Client: The target is an acyl carrier protein from Streptosporangiaceae: MNTAVHPKIAAILRRIGQLPESTEITPGQKLQDDLGIDSLKLIDVVVNVEEELGVVLDDEDIHGFGTVGDIDRYVAGLTGS

The starting nanobody, numbered sequentially, is: QVKLEESGGGSVQAGGSLRLSCAASGHYDSNAIMGWFRQVPGKEREGVARILTGNGRTWYADSVRDRFTISQDNAKNTVYLQMNSLKLEDTAIYYCTLLFVDPNRPGGLVTVWGQGTQVTVSS

The two are predicted to dock like this:
Amino acid sequence: MNTAVHPKIAAILRRIGQLPESTEITPGQKLQDDLGIDSLKLIDVVVNVEEELGVVLDDEDIHGFGTVGDIDRYVAGLTGS
Amino acid sequence: QVKLEESGGGSVQAGGSLRLSCAASGHYDSNAIMGWFRQVPGKEREGVARILTGNGRTWYADSVRDRFTISQDNAKNTVYLQMNSLKLEDTAIYYCTLLFVDPNRPGGLVTVWGQGTQVTVSS
């Protein structure tokens, strides 16, 4: 589960979290505690992921997103199921 | 308490148009996502159209792009889905959703679902 995060997801997280482009994004990082992505910013992440990756995240499943890996695995399941 | 009131469904022949409405009541942060999902019984539900109410950004499922338009009237906390050039495959139950941060719950992300509106397209 330590595979690289989808490059587009990593870029979105850096942009929304206002993190340097050099920031390493790994699956184990906590969205709020490690990246500063609170619930308001998570809404922006969702919009950008849906637009850039061409997917729609089920609103009930978004509630379970606590780590980077939660988003990455969820999106991978939608595109590679 | 946030609630959604849906309207506008019904039956139409292929090629026709329908307009769905979804009015939100209650208090919520303006940076919220509203939109529609649809579901054919026995199938997975799918996203149709979304709008970020704070700035009006929209996006659509590929299957409805160029035929459906989502819009909002922020004064009424209402979003609309204009469905044109309807096809048989657009037949489904359409659910309005609202995803927002509840100001009474620190860090609380909340989803509200409408009751569902049947849209039926016939040949």

Consultant: All structures and effects on binding here come from a model, with nothing measured in an assay.

Client: The first variant combines p.Leu52Ser in CDR2 with p.Leu109Pro in CDR3. Leu52 rests against target Val47, while Leu109 meets target Leu42 and Ile43 and hydrogen-bonds through its backbone to His63. What happens?

Consultant: It underperforms in silico. Ser52 and Pro109 keep those contacts, but hydrogen bonds from binder Trp59 to target Glu50 and binder Thr111 to target His63 disappear. Those losses may outweigh a new bond from binder Arg57 to target Asn48.

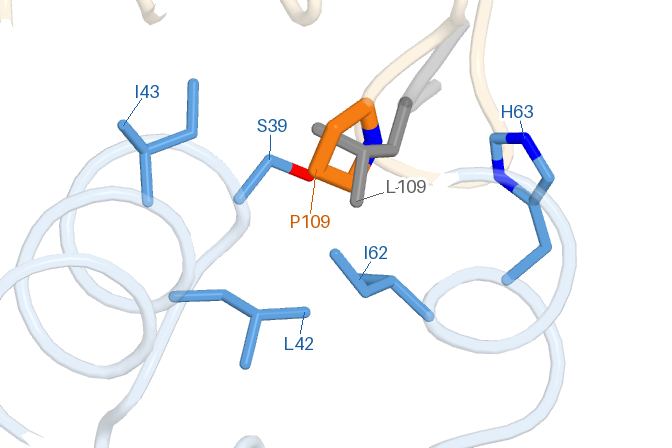
Edit p.Leu109Pro near target Ser39, Leu42, Ile43 and His63, with the old side chain gray, the new one orange and target residues blue. Dashes in these pictures mark polar contacts in a single prediction; the text counts only contacts that most of the models share.

Client: What about p.Val101Leu? This CDR3 valine sits against target Ser39 and Leu40.

Consultant: Predicted affinity falls sharply, and the complex can no longer be modelled reliably. Leucine is also hydrophobic but reaches farther, so the space may be too tight.

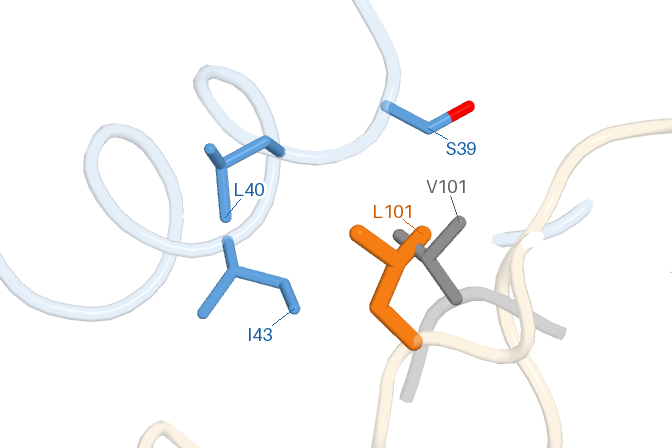
Edit p.Val101Leu beside target Ser39, Leu40 and Ile43.

Client: Thr97 in CDR3 hydrogen-bonds to target Asp59. How does p.Thr97Lys fare?

Consultant: It is computed to be unfavorable, with no dependable binding geometry. A positive charge might seem to suit this acidic patch, but lysine is probably too long to fit where threonine does.

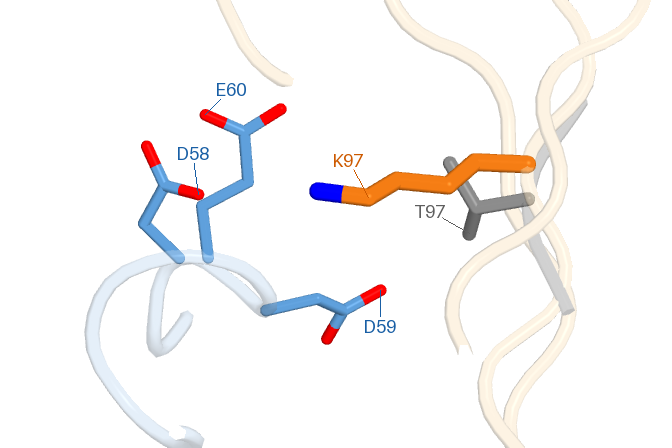
Edit p.Thr97Lys near target Asp58, Asp59 and Glu60.

Client: And p.Thr111Ile? Also in CDR3, Thr111 lies against target Asp59 and His63, hydrogen-bonding to the latter.

Consultant: The edit is predicted to be very harmful, and the binder's placement becomes uncertain. Isoleucine keeps the branched shape but adds bulk and lacks the hydroxyl, which likely matters between these polar neighbors.

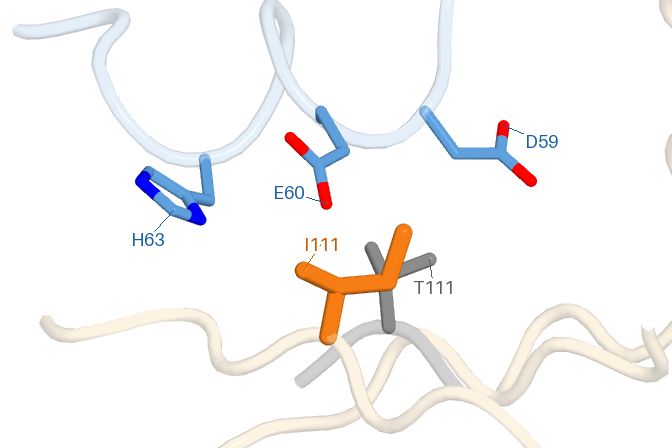
Edit p.Thr111Ile beside target Asp59, Glu60 and His63.

Client: Suppose both threonines facing target Asp59 and His63 change together, with p.Thr97Tyr and p.Thr111His?

Consultant: That variant underperforms badly in silico and yields no trustworthy pose. Both rings can hydrogen-bond, so crowding is a plausible cause, though their effects cannot be separated.

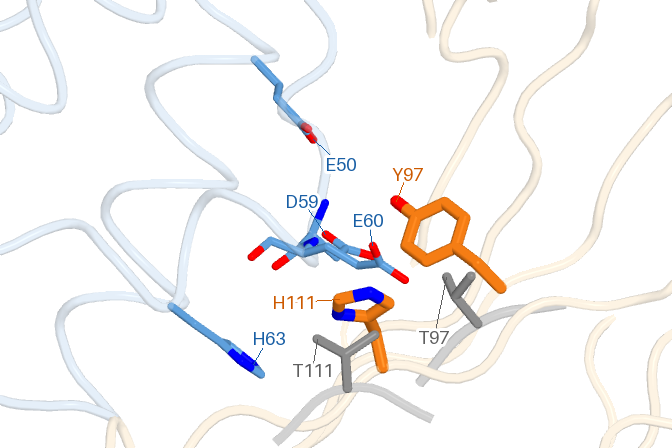
Edits p.Thr97Tyr and p.Thr111His near target Asp59, Glu60 and His63.

Client: In CDR1, Asp29 only grazes target Leu40. What does p.Asp29Thr do?

Consultant: It is predicted to be harmless but no help, so the parent stays. Thr29 makes no lasting target contact, which fits a position on the rim of the interface.

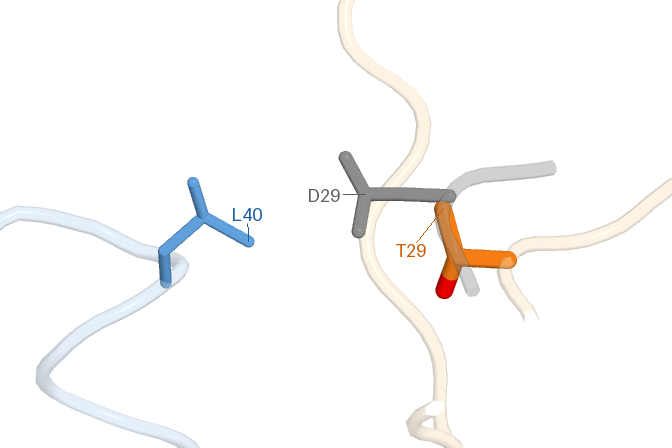
Edit p.Asp29Thr near target Leu40.

Client: Arg50 in CDR2 forms salt bridges with target Glu50 and Asp59. What follows from p.Arg50Asn?

Consultant: A steep fall in predicted affinity, with no reliable pose. Asparagine is short and neutral, so it presumably can neither span the carboxylates nor offset their charge.

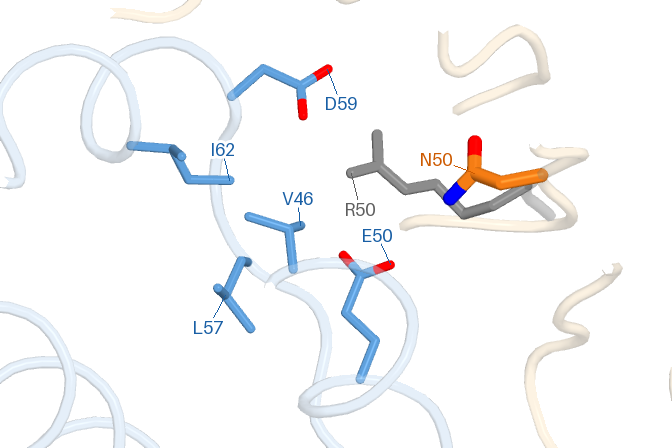
Edit p.Arg50Asn near target Glu50, Leu57 and Asp59.

Client: Asn31 in CDR1 hydrogen-bonds to target Asp44. How does p.Asn31His compare?

Consultant: It outperforms the parent by a wide margin in silico and becomes the new parent. His31 keeps the bond to Asp44, adds another to the backbone of target Leu40, and nestles against Leu40 and Ile43. The ring seems to suit this mixed patch, offering both polar nitrogens and a flat face for hydrophobic neighbors.

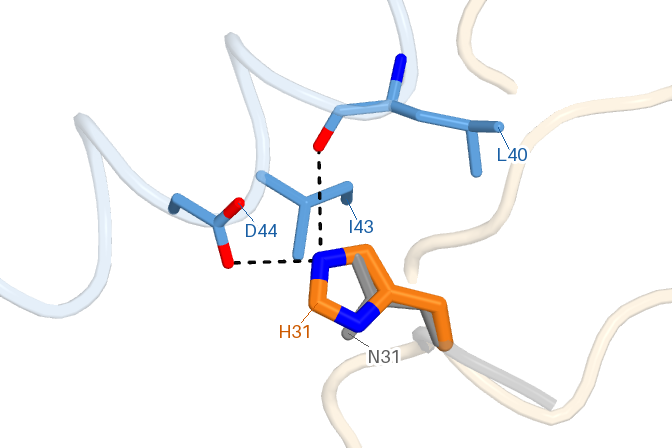
Edit p.Asn31His beside target Leu40, Ile43 and Asp44.

Client: Next is p.Leu99Met with p.Thr111His, both in CDR3. Leu99 touches target Ile43 and Asp59; Thr111 now hydrogen-bonds to target His63 and the Asp59 backbone.

Consultant: The pair is computed to be strongly unfavorable, and its docking is uncertain. His111 has appeared in a poor variant before, which makes it a suspect, but Met99 could contribute.

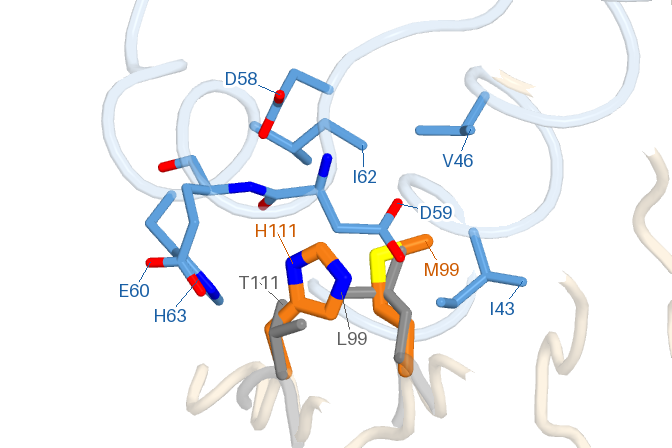
Edits p.Leu99Met and p.Thr111His laid onto the parent's pose, near target Ile43, Asp59 and His63.

Client: What about p.Arg57Glu with p.Trp59Tyr in CDR2? Arg57 touches target Val47 and forms a salt bridge with Glu51. Trp59 covers target Val47, Glu50 and Glu51, hydrogen-bonding to Glu50.

Consultant: Predicted affinity drops a long way. Glu57 puts a negative charge beside target Glu51, while Tyr59 still touches Val47 and Glu50 but loses the hydrogen bond. Turning attraction into repulsion is the likeliest cause, although neither edit is tested alone.

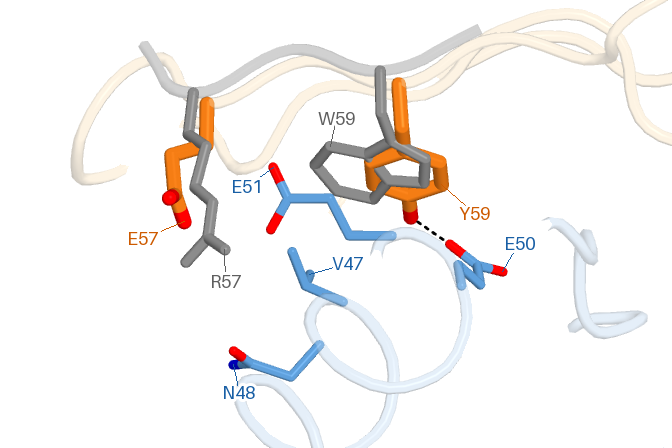
Edits p.Arg57Glu and p.Trp59Tyr near target Val47, Glu50 and Glu51.

Client: Then come p.Thr58Ser in CDR2 and p.Val110Ala in CDR3. The old residues just brush target Glu51 and His63, respectively.

Consultant: Together they are predicted to be helpful, and both are carried forward. The smaller side chains remain marginal, and the backbone hydrogen bond to target Ser39 moves from binder Gly107 to Gly108. The loop may settle differently, but the contacts do not really explain the gain.

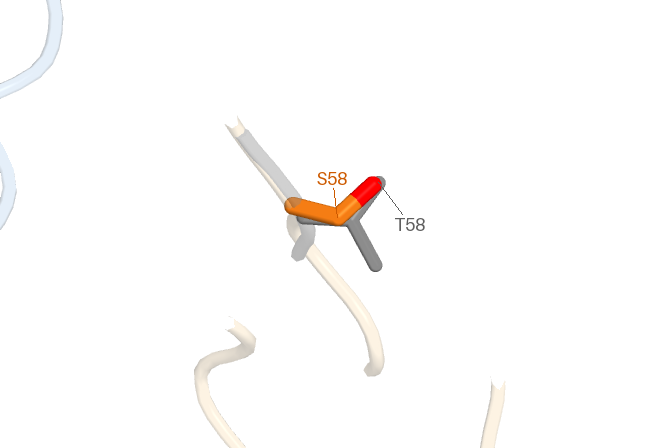
Edit p.Thr58Ser, with no target residue close enough to draw.

Client: How about p.Arg50Ile with p.Gly108Ala? Besides its salt bridges, Arg50 now leans on target Val56, and Gly108 has that backbone bond to target Ser39.

Consultant: This variant underperforms severely in silico, without a credible pose. Isoleucine cannot pair with target Glu50 or Asp59, which may be explanation enough, though alanine could also restrict the CDR3 turn.

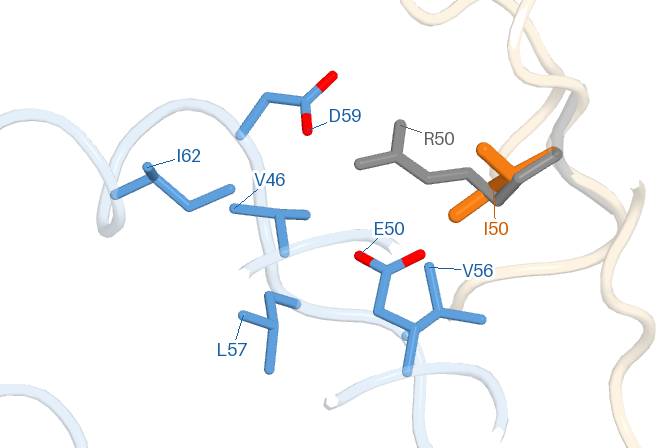
Edit p.Arg50Ile laid onto the parent's pose, near target Glu50, Val56 and Asp59.

Client: And p.Arg50Ile alongside p.His31Arg, replacing the histidine that engages target Leu40, Ile43 and Asp44?

Consultant: The combination is predicted to be very harmful, and the pose is again unresolved. Arg31 could in principle pair with target Asp44, but it does not rescue the variant. Every replacement of binder Arg50 accompanies a large predicted loss, suggesting its salt bridges anchor the complex.

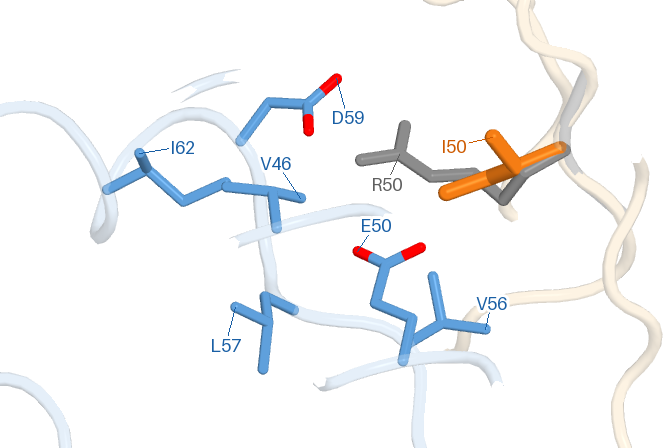
Edit p.Arg50Ile on the parent's pose, with target Glu50, Leu57 and Asp59 nearby.

Client: Consider p.Trp59Val with p.Pro103Glu. Trp59 still spans target Val47, Glu50 and Glu51, while Pro103 in CDR3 has no stable target contact.

Consultant: Predicted affinity rises, making this the parent. Val59 touches only target Glu50, and Glu103 hydrogen-bonds to target Ser39. Elsewhere, binder Arg50 bonds to the backbone of target Leu57, binder Leu99 reaches target Ile62, and binder Thr111 bonds to target Asp59, while binder Thr97 and Leu109 lose their hydrogen bonds. The gain may come from the new Ser39 bond or from this resettling; either way, the tryptophan appears dispensable.

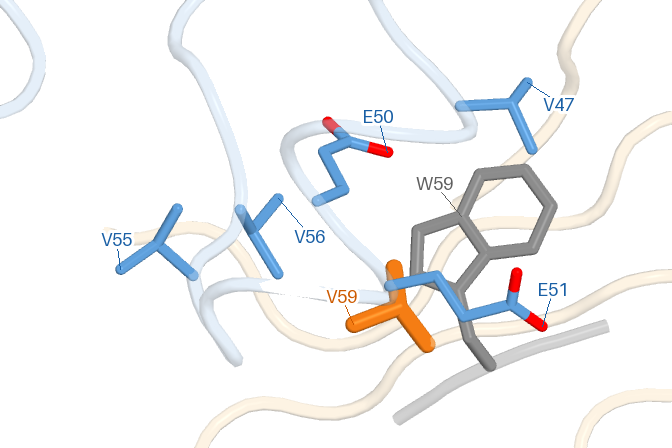
Edit p.Trp59Val near target Val47, Glu50 and Glu51.

Client: What of p.Leu99Met with p.Arg105Ser in CDR3? Leu99 now contacts target Ile43, Asp59 and Ile62, and Arg105 has no consistent partner.

Consultant: They are computed to be unfavorable. Met99 gives up target Ile43 for His63, and Ser105 stays unengaged. Branched leucine may fill this spot better, although removing a positive charge near an acidic target could also cost something.

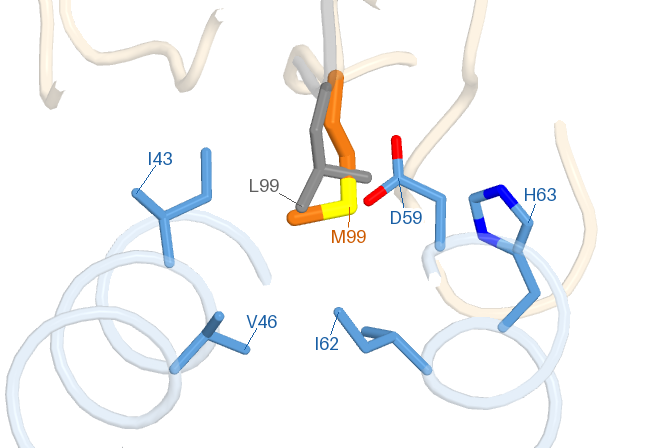
Edit p.Leu99Met among target Ile43, Asp59, Ile62 and His63.

Client: Gly108 still bonds through its backbone to target Ser39. What does p.Gly108Glu do alone?

Consultant: It underperforms the parent in silico. Glu108 only skims Ser39, and the backbone bond reverts to binder Gly107. Binder Glu103 and Leu109 also lose Ser39, and binder Leu99 loses target Ile43. The loop probably needs glycine's small size or flexibility here.

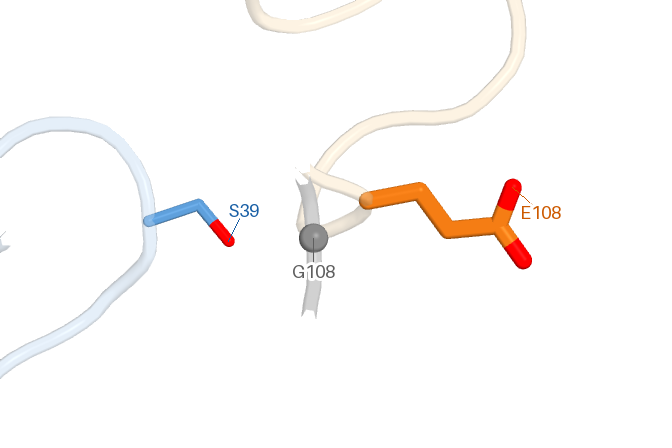
Edit p.Gly108Glu beside target Ser39.

Client: And p.Leu109Val with p.Thr111Asp? Leu109 lies across target Ser39, Leu42 and Ile43, and Thr111 hydrogen-bonds to target Asp59 and His63.

Consultant: Predicted affinity falls. Val109 gains a backbone bond to target His63 but loses leucine's packing. Asp111 keeps the His63 bond, yet brings its charge close to target Glu60. Lost hydrophobic contact and repulsion could both contribute.

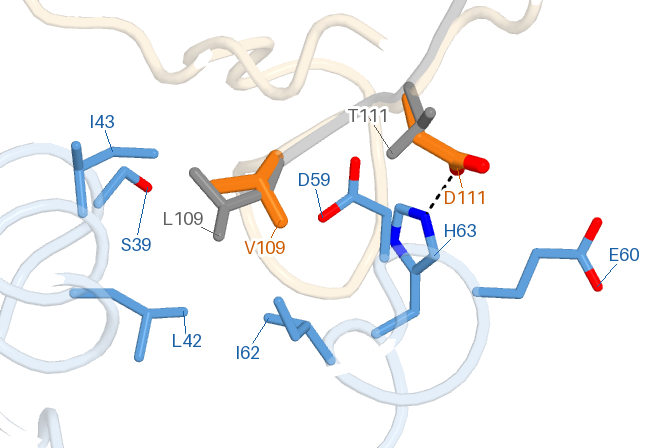
Edits p.Leu109Val and p.Thr111Asp near target Leu42, Ile43, Glu60 and His63.

Client: Which design comes out best overall?

Consultant: The one carrying p.Asn31His, p.Thr58Ser, p.Trp59Val, p.Pro103Glu and p.Val110Ala. It far outperforms the starting nanobody in silico, with a confidently modelled interface: QVKLEESGGGSVQAGGSLRLSCAASGHYDSHAIMGWFRQVPGKEREGVARILTGNGRSVYADSVRDRFTISQDNAKNTVYLQMNSLKLEDTAIYYCTLLFVDENRPGGLATVWGQGTQVTVSS

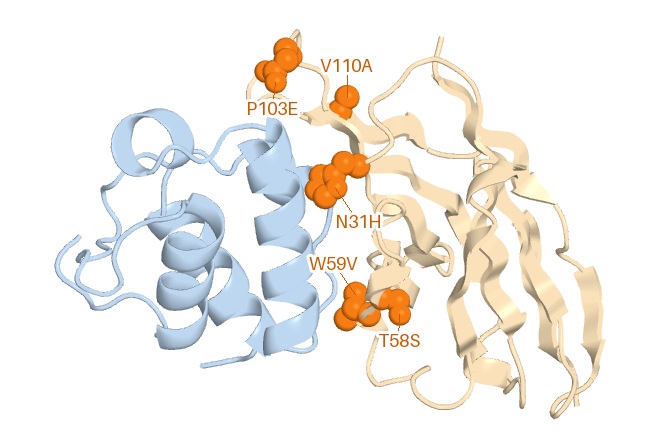
The final complex, with the target pale blue, the binder pale orange and side chains that differ from the start as orange spheres.

Client: So what does this target want from a binder?

Consultant: The predictions favor positive charges facing its acidic residues: binder Arg50 between target Glu50 and Asp59, Arg57 at target Glu51, and framework Arg45 at target Asp58, though Arg45 is never varied. Across target Leu40, Leu42, Ile43, Val46 and Val47, they favor well-fitted hydrophobic side chains, supplied by binder Ile33, Leu52, Leu99, Val101 and Leu109. Binder His31 gives the clearest single gain, apparently by combining packing with hydrogen bonding near target Asp44.

In CDR3, they favor small, neutral, polar threonines at 97 and 111 and glycine at 108. They disfavor losing Arg50, enlarging residues 97, 101 or 111, and placing acidic side chains beside target Glu51 or Glu60.